How does a binder grip a surface made mostly of charged and polar side chains, with only a few leucines and a tyrosine to offer a greasy foothold? Polar groups give up their water when covered, so they need suitable partners in return. That is the problem posed by this site, a short loop and its flanking helices, on the flagellar biosynthesis protein FlgN from Natroniella.

The target sequence, possibly a single domain: MLKSEEEKIEQLKKQVDLYQELVELVEEEQELLKQGQQTVELKDEQREIRDEIAGIDLKFNLSQGDKLKLMAQSDDEKLKQLKPTLQKLYDLEKENQELVTSD

The starting nanobody: EVQLQASGGGLVQAGGSLRLSCAASRSLSDLYHMGWYRQAPGKQRELVASIDWLGYTYYPDSVKGRFAISRDNAENTVYLQMNSLKPEDTAVYYCNTLDLGLDEFWGQGTQVTVSS

Folding the sequences together gives this model.
Amino acid sequence: MLKSEEEKIEQLKKQVDLYQELVELVEEEQELLKQGQQTVELKDEQREIRDEIAGIDLKFNLSQGDKLKLMAQSDDEKLKQLKPTLQKLYDLEKENQELVTSD
Amino acid sequence: EVQLQASGGGLVQAGGSLRLSCAASRSLSDLYHMGWYRQAPGKQRELVASIDWLGYTYYPDSVKGRFAISRDNAENTVYLQMNSLKPEDTAVYYCNTLDLGLDEFWGQGTQVTVSS
Repeated sequence: MLKSEEEKIEQLKKQVDLYQELVELVEEEQELLKQGQQTVELKDEQREIRDEIAGIDLKFNLSQGDKLKLMAQSDDEKLKQLKPTLQKLYDLEKENQELVTSD
Repeated sequence: EVQLQASGGGLVQAGGSLRLSCAASRSLSDLYHMGWYRQAPGKQRELVASIDWLGYTYYPDSVKGRFAISRDNAENTVYLQMNSLKPEDTAVYYCNTLDLGLDEFWGQGTQVTVSS
């Protein structure tokens, strides 16, 4: 494995951790929305994580498909979590958007 | 099963502007992520703009402040506004998307040529 490829894999594992942190914050946002509470500070925390996630994609020139192919080719347990984590994040974001618009 | 049609390329002088369009065969609300990439001869394809489902946008430093990605849900179209164009921006530009099943689809390229 080339050194640059090893670096990509390590950064993708970091990105999975960032997505998982984002899921936790979006779950927390959902609880605040259900209680009718303000979410501004929590959304700021989410934005920082989204920016860091995007920074990895930009630095390593990765399309989302590239990441999913690397996941599919890897035996790494963390990397295998990428797809289910993304699907969970999308579902949560959709649910939260519906909570906001249904008011 | 998502079809993407990129258009709007052409020849433009340095300092000029172009707007690229990427029309999707499916509602943009059914797509997780949209992006614009470019590839010049002999170089790797590179991301130049992305927009996610929530509307957050991202750009590499090479185009930040000059390029803007946007979407029009009514037209099922994503745009790339390119301002202050440089000869280094000369490339074939591609749009892509990730659908809800996390499958990636690519459009055909559109040529952008920036003359000095």

All structures here are computed, and every change in binding is a model's judgment of the interface rather than a measurement. Residues are numbered sequentially along each chain, without an antibody numbering scheme, and all mutations are in the nanobody.

## Phenylalanine at 98

Leu98 in CDR3 rests against the target's Gln64. Does L98F compromise recognition of the target?

Yes, predicted recognition is compromised. The ring reaches target Gln64 and Gly65, but the binder's Glu104 loses its hydrogen bonds to that loop. The larger side chain probably crowds its neighbor out.

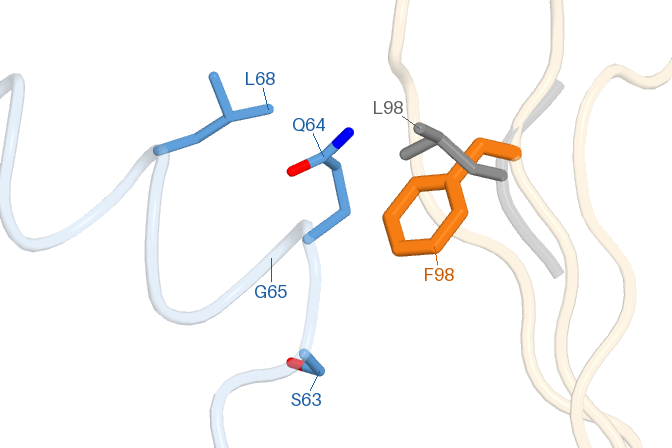
L98F beside target Ser63, Gln64, Gly65 and Leu68, with the old side chain gray, the new one orange and target residues blue. Throughout, dashed lines are the polar contacts of just the one model drawn; the text goes by what most predictions agree on, which may be fewer bonds.

## Aspartate at 104

Glu104 in CDR3 hydrogen-bonds to the target's Ser63 and the backbone of Gly65. Does E104D do anything to binding at all?

Yes, it weakens predicted binding. Asp104 still touches Gly65 but makes neither hydrogen bond, presumably because it is one carbon shorter.

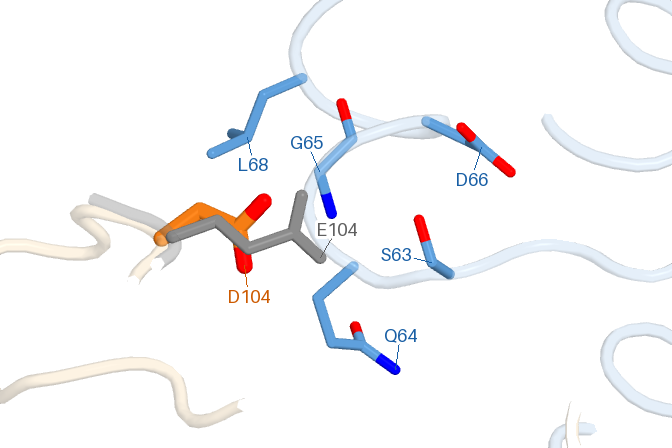
E104D with target Ser63 to Asp66 and Leu68.

## Phenylalanine at 56

Tyr56 in CDR2 lies against the target's Arg47 and Arg50. Would Y56F make the binder better?

Probably not; it looks worse in the model. Phe56 meets the same arginines, so the contacts do not explain the loss, though a hydroxyl may suit such polar surroundings.

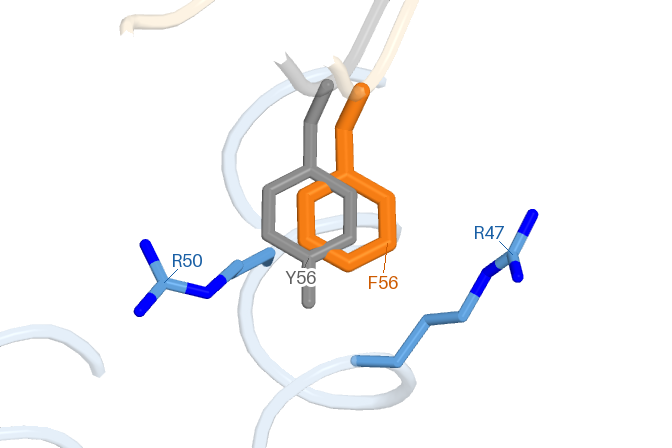
Y56F with target Arg47 and Arg50.

## Leucine at 29

Ser29 in CDR1 has no lasting contact with the target. Does S29L compromise recognition?

No, predicted recognition is essentially unaffected. Leu29 only grazes target Tyr90, probably too lightly to matter. The starting nanobody remains the running best.

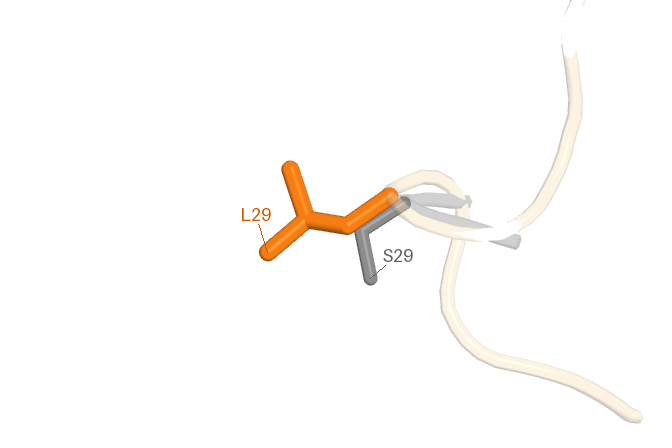
S29L, with no target residue near enough to be drawn.

## Arginine at 32, isoleucine at 104

Tyr32 in CDR1 leans on the target's Tyr90, while Glu104 hydrogen-bonds to the target loop. Does Y32R/E104I do anything to binding?

Yes, the model expects weaker binding. Arg32 stays on Tyr90, and Ile104 touches target Gln64, Gly65 and Leu68 but cannot replace the hydrogen bonds. Their loss may contribute, although either mutation could be responsible.

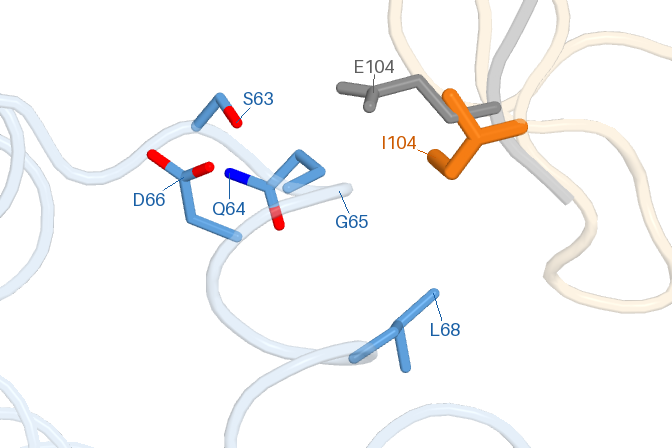
E104I with target Ser63 to Asp66 and Leu68.

## Serine at 53, asparagine at 101

Trp53 in CDR2 covers the target's Glu93, Lys94 and Gln97, and Gly101 in CDR3 just brushes target Lys83. Would W53S/G101N make the binder better?

Probably, yes: predicted binding improves, and this design becomes the running best. Ser53 hydrogen-bonds to Glu93, while Asn101 only skims target Lys83 and Gln87. A small hydroxyl plausibly suits this charged patch better than a bulky ring, but the two mutations cannot be credited separately.

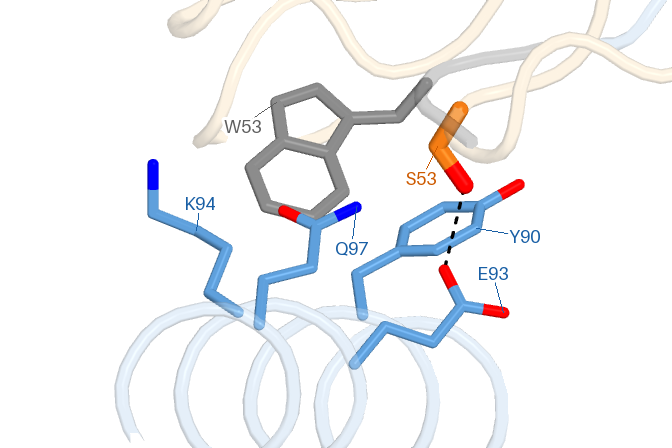
W53S with target Tyr90, Glu93, Lys94 and Gln97.

## Valine at 32

In the new running best, Tyr32 still leans on the target's Tyr90. Does Y32V compromise recognition?

No, predicted recognition improves, and Y32V is carried forward. Val32 keeps the contact, and the binder's Ser53 now reaches Tyr90 too. Binder Leu98 gains target Leu68, and binder Trp106 gains target Ser63. The smaller side chain seems to let the surfaces settle closer.

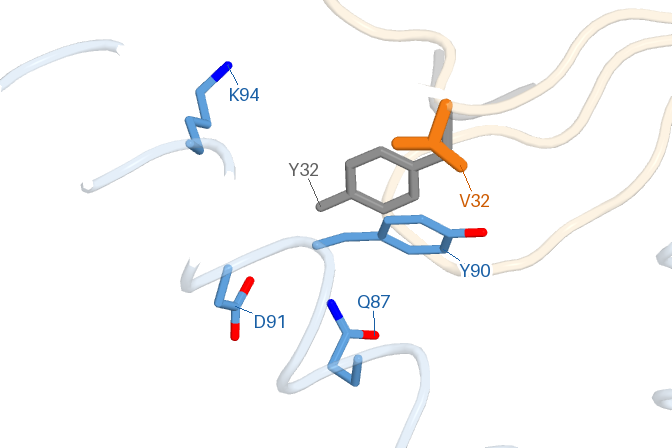
Y32V with target Gln87, Tyr90, Asp91 and Lys94.

## Phenylalanine at 98 in a new setting

Leu98 now touches both Gln64 and Leu68 of the target. Does L98F do anything to binding here?

Yes, it greatly weakens predicted binding. Phe98 trades Leu68 for target Gly65, the binder's His33 loses Gln64, and framework Leu47 loses target Leu58 and Asn61. As before, the ring appears to displace other contacts.

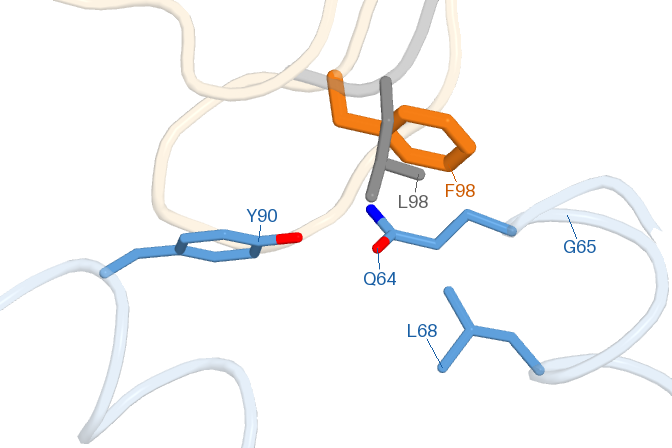
L98F with target Gln64, Gly65, Leu68 and Tyr90.

## Tyrosine at 102

Leu102 in CDR3 nestles among the target's Lys83, Leu86, Gln87 and Tyr90. Would L102Y make the binder better?

Probably not; the prediction is far worse. Tyr102 reaches target Leu68 and hydrogen-bonds to the Leu86 backbone, but leaves Tyr90. Binder Ser53 also loses its bond to target Glu93. A ring here probably fits only by shifting the nanobody.

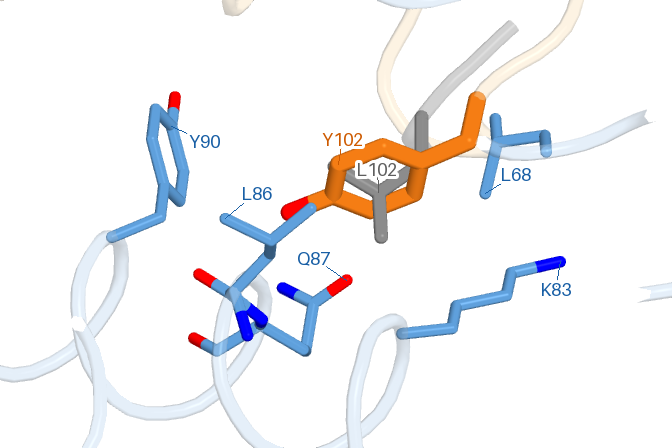
L102Y with target Leu68, Lys83, Leu86, Gln87 and Tyr90.

## Phenylalanine at 56, lysine at 102

Tyr56 lies on the target's Arg47 and Arg50, and Leu102 sits between target Lys83 and Tyr90. Does Y56F/L102K compromise recognition?

Yes, predicted recognition suffers badly. The model cannot place the nanobody reliably, so no new contacts can be described. Y56F was already unfavorable alone, and a positive charge in a partly greasy niche beside Lys83 may add to the damage.

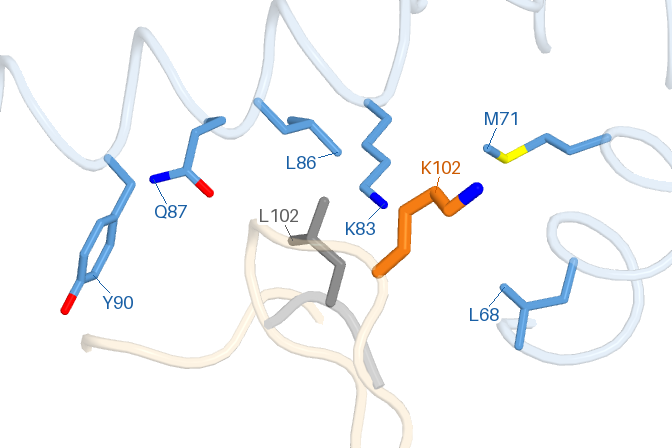
L102K with target Leu68, Met71, Lys83, Leu86, Gln87 and Tyr90.

## Methionine at 32, tyrosine at 53

Val32 and Ser53 both touch the target's Tyr90, and Ser53 hydrogen-bonds to target Glu93. Does V32M/S53Y do anything to binding?

Yes, it weakens computed binding. Met32 holds on to Tyr90, while Tyr53 lies over Glu93 and target Lys94 without the hydrogen bond. Restoring bulk to this corner is a likely cause, though it is unclear which position matters more.

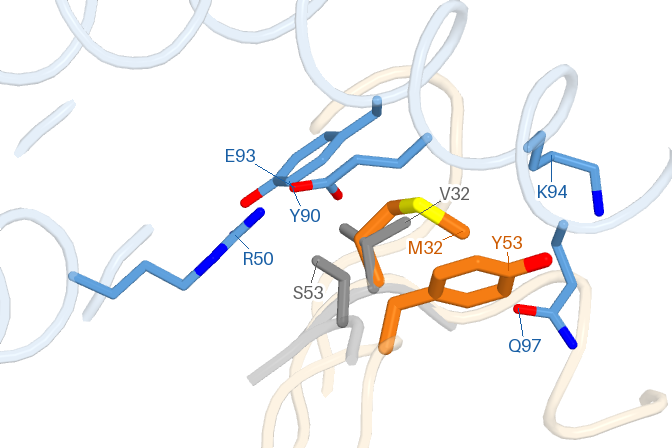
V32M/S53Y with target Arg50, Tyr90, Glu93, Lys94 and Gln97.

## Valine at 54, aspartate at 104

Leu54 in CDR2 touches the target's Arg50 and Glu93. Glu104 hydrogen-bonds to target Ser63 and Gly65, but now also sits near the like charge of target Asp66. Would L54V/E104D make the binder better?

Probably, yes: predicted binding improves, and both mutations join the running best. Val54 keeps the same partners. Asp104 gives up the hydrogen bonds but escapes Asp66, and framework Tyr37 gains a bond to the backbone of target Leu62. Since E104D alone hurt the starting nanobody, the gain may come from Val54, or from charge relief specific to this setting.

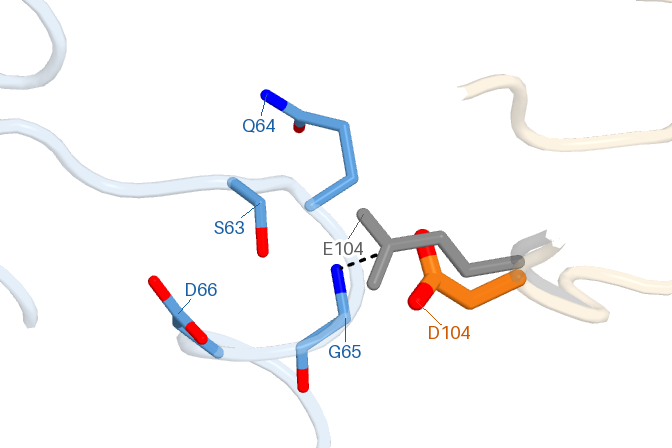
E104D with target Ser63, Gln64, Gly65 and Asp66.

## Threonine at 59

Tyr59 in CDR2 makes only glancing contact with the target's Leu58. Does Y59T compromise recognition?

Yes, predicted recognition is compromised. Thr59 has no consistent target contact, framework Leu47 leaves target Asp57 and Leu58, and binder Tyr37 loses its hydrogen bond. Tyr59 may help by supporting its neighbors.

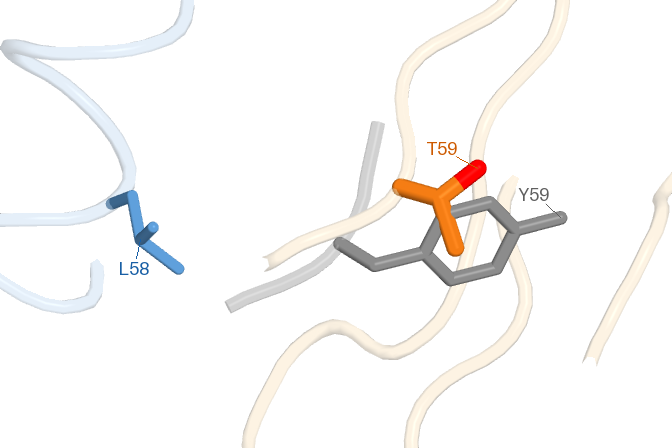
Y59T with target Leu58.

## Tyrosine at 33

His33 in CDR1 sits against the target's Gln64. Does H33Y do anything to binding at all?

Yes, the model expects it to weaken binding. Tyr33 still meets Gln64, and binder Asp52 gains a salt bridge to target Arg50, but the same Tyr37 and Leu47 framework contacts disappear. The larger ring may tilt the nanobody.

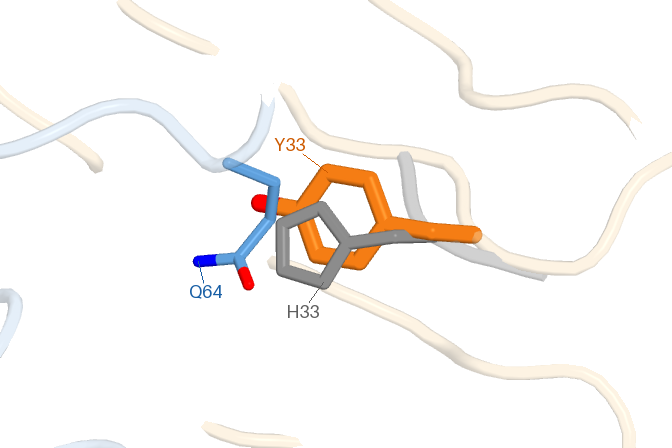
H33Y with target Gln64.

## Threonine at 53, methionine at 59

Ser53 touches the target's Tyr90 and hydrogen-bonds to Glu93, while Tyr59 grazes target Leu58. Would S53T/Y59M make the binder better?

Probably not; it looks worse in the prediction. Thr53 keeps the bond but loses Tyr90, and Met59 still only grazes Leu58. The binder's Tyr37 again loses its hydrogen bond. Either mutation could have disturbed the fit.

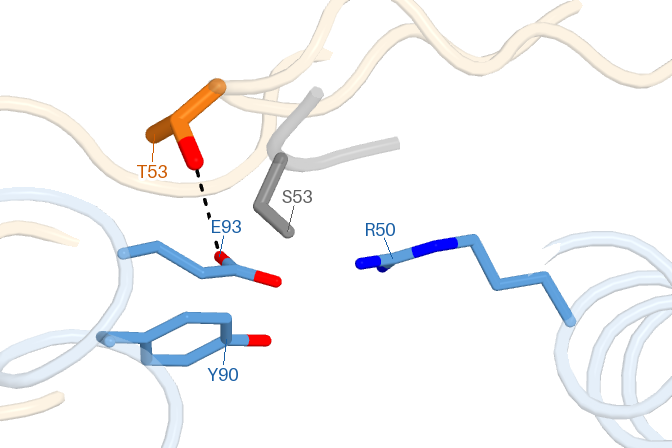
S53T with target Arg50, Tyr90 and Glu93.

## Valine at 53, phenylalanine at 102

Ser53 bonds to the target's Glu93, and Leu102 lies among target Lys83, Leu86, Gln87 and Tyr90. Does S53V/L102F compromise recognition?

Yes, predicted recognition falls sharply. Val53 touches Tyr90 and Glu93 but has no hydroxyl to offer. Phe102 swaps Tyr90 for target Leu68, just as tyrosine did. That parallel casts suspicion on the ring, though Val53 may share the blame.

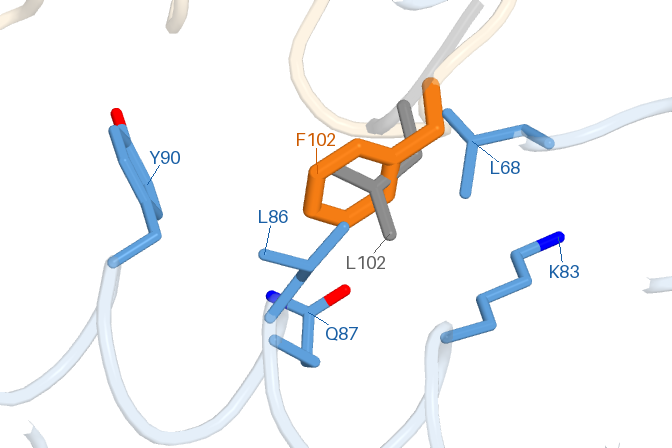
L102F with target Leu68, Lys83, Leu86, Gln87 and Tyr90.

## Threonine at 53, phenylalanine at 58

Ser53 contacts the target's Tyr90 and Glu93. Tyr58 in CDR2 rests on target Asp51 and Ala54 and hydrogen-bonds to Asp51. Does S53T/Y58F do anything to binding?

Yes, it weakens modelled binding. Thr53 keeps the Glu93 bond and adds a backbone bond to target Gln97, but leaves Tyr90. Phe58 abandons Asp51 for target Leu58. Both lost contacts could matter, and this design cannot separate them.

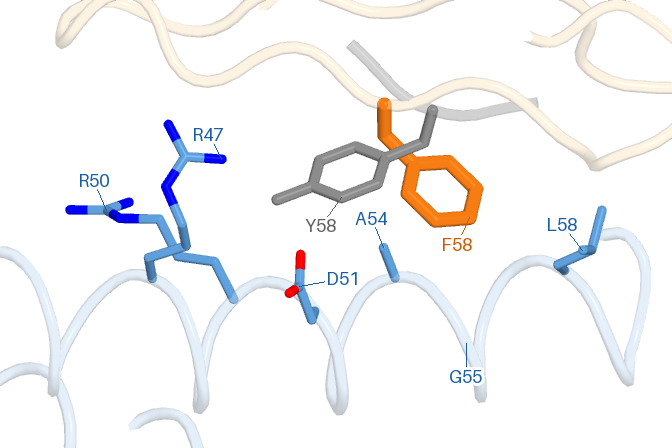
Y58F with target Arg47, Arg50, Asp51, Ala54, Gly55 and Leu58.

## Phenylalanine at 58 alone

The running best retains Tyr58 and its hydrogen bond to the target's Asp51. Would Y58F by itself make the binder better?

Probably not; the prediction is worse even with Ser53 in place. Phe58 again lies on target Ala54 and Leu58, and the binder's Tyr37 and Leu47 lose contacts. The hydroxyl probably anchors the ring at Asp51 and helps keep the framework seated.

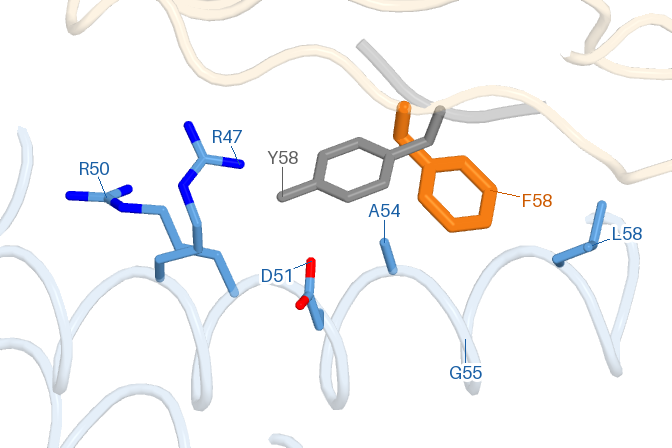
Y58F on its own, with target Arg47, Arg50, Asp51, Ala54, Gly55 and Leu58.

## What this target asks of a binder

The best design overall carries Y32V/W53S/L54V/G101N/E104D. The model is confident of its interface and predicts far better binding than for the starting nanobody.

Its sequence: EVQLQASGGGLVQAGGSLRLSCAASRSLSDLVHMGWYRQAPGKQRELVASIDSVGYTYYPDSVKGRFAISRDNAENTVYLQMNSLKPEDTAVYYCNTLDLNLDDFWGQGTQVTVSS

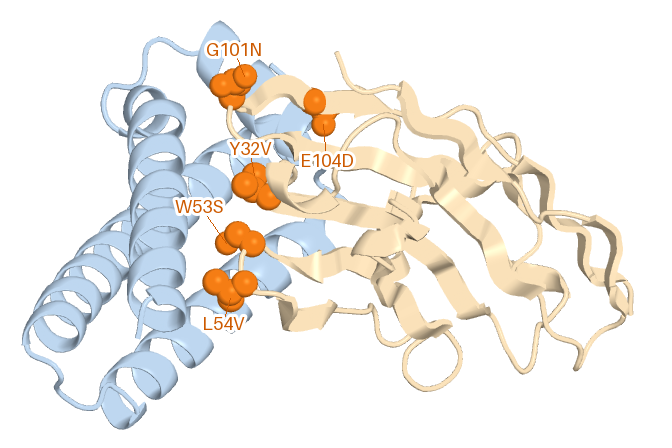
The final complex, with the target pale blue, the binder pale orange and side chains that differ from the start as orange spheres.

Around the target's Tyr90 and Glu93, the predictions favor compact side chains: valine at binder position 32 and a small hydrogen-bonding serine at 53. Val54, Asn101 and Asp104 also belong to the best design, but like Ser53 they arrived in pairs, so their individual value is uncertain. Position 104 is acidic in every favored design, with the preferred length possibly depending on its surroundings.

In CDR3, the predictions favor leucine at 98, against target Gln64, and at 102, among target Lys83, Leu86, Gln87 and Tyr90. In CDR2 they favor tyrosines with their hydroxyls intact, at 56 against the target's arginines and at 58 bonded to target Asp51. His33 and Tyr59 are best kept too. The framework carries part of the interface, with Tyr37, Arg45, Leu47 and Trp106 along the target stretch from Asp57 to Asp66.

The predictions argue against aromatic rings at 98 and 102, renewed bulk at 32 and 53, and probably a positive charge at 102. They also warn against valuing a new contact in isolation, since several designs gain a salt bridge to target Arg50 while losing framework contacts, and are predicted to bind less well.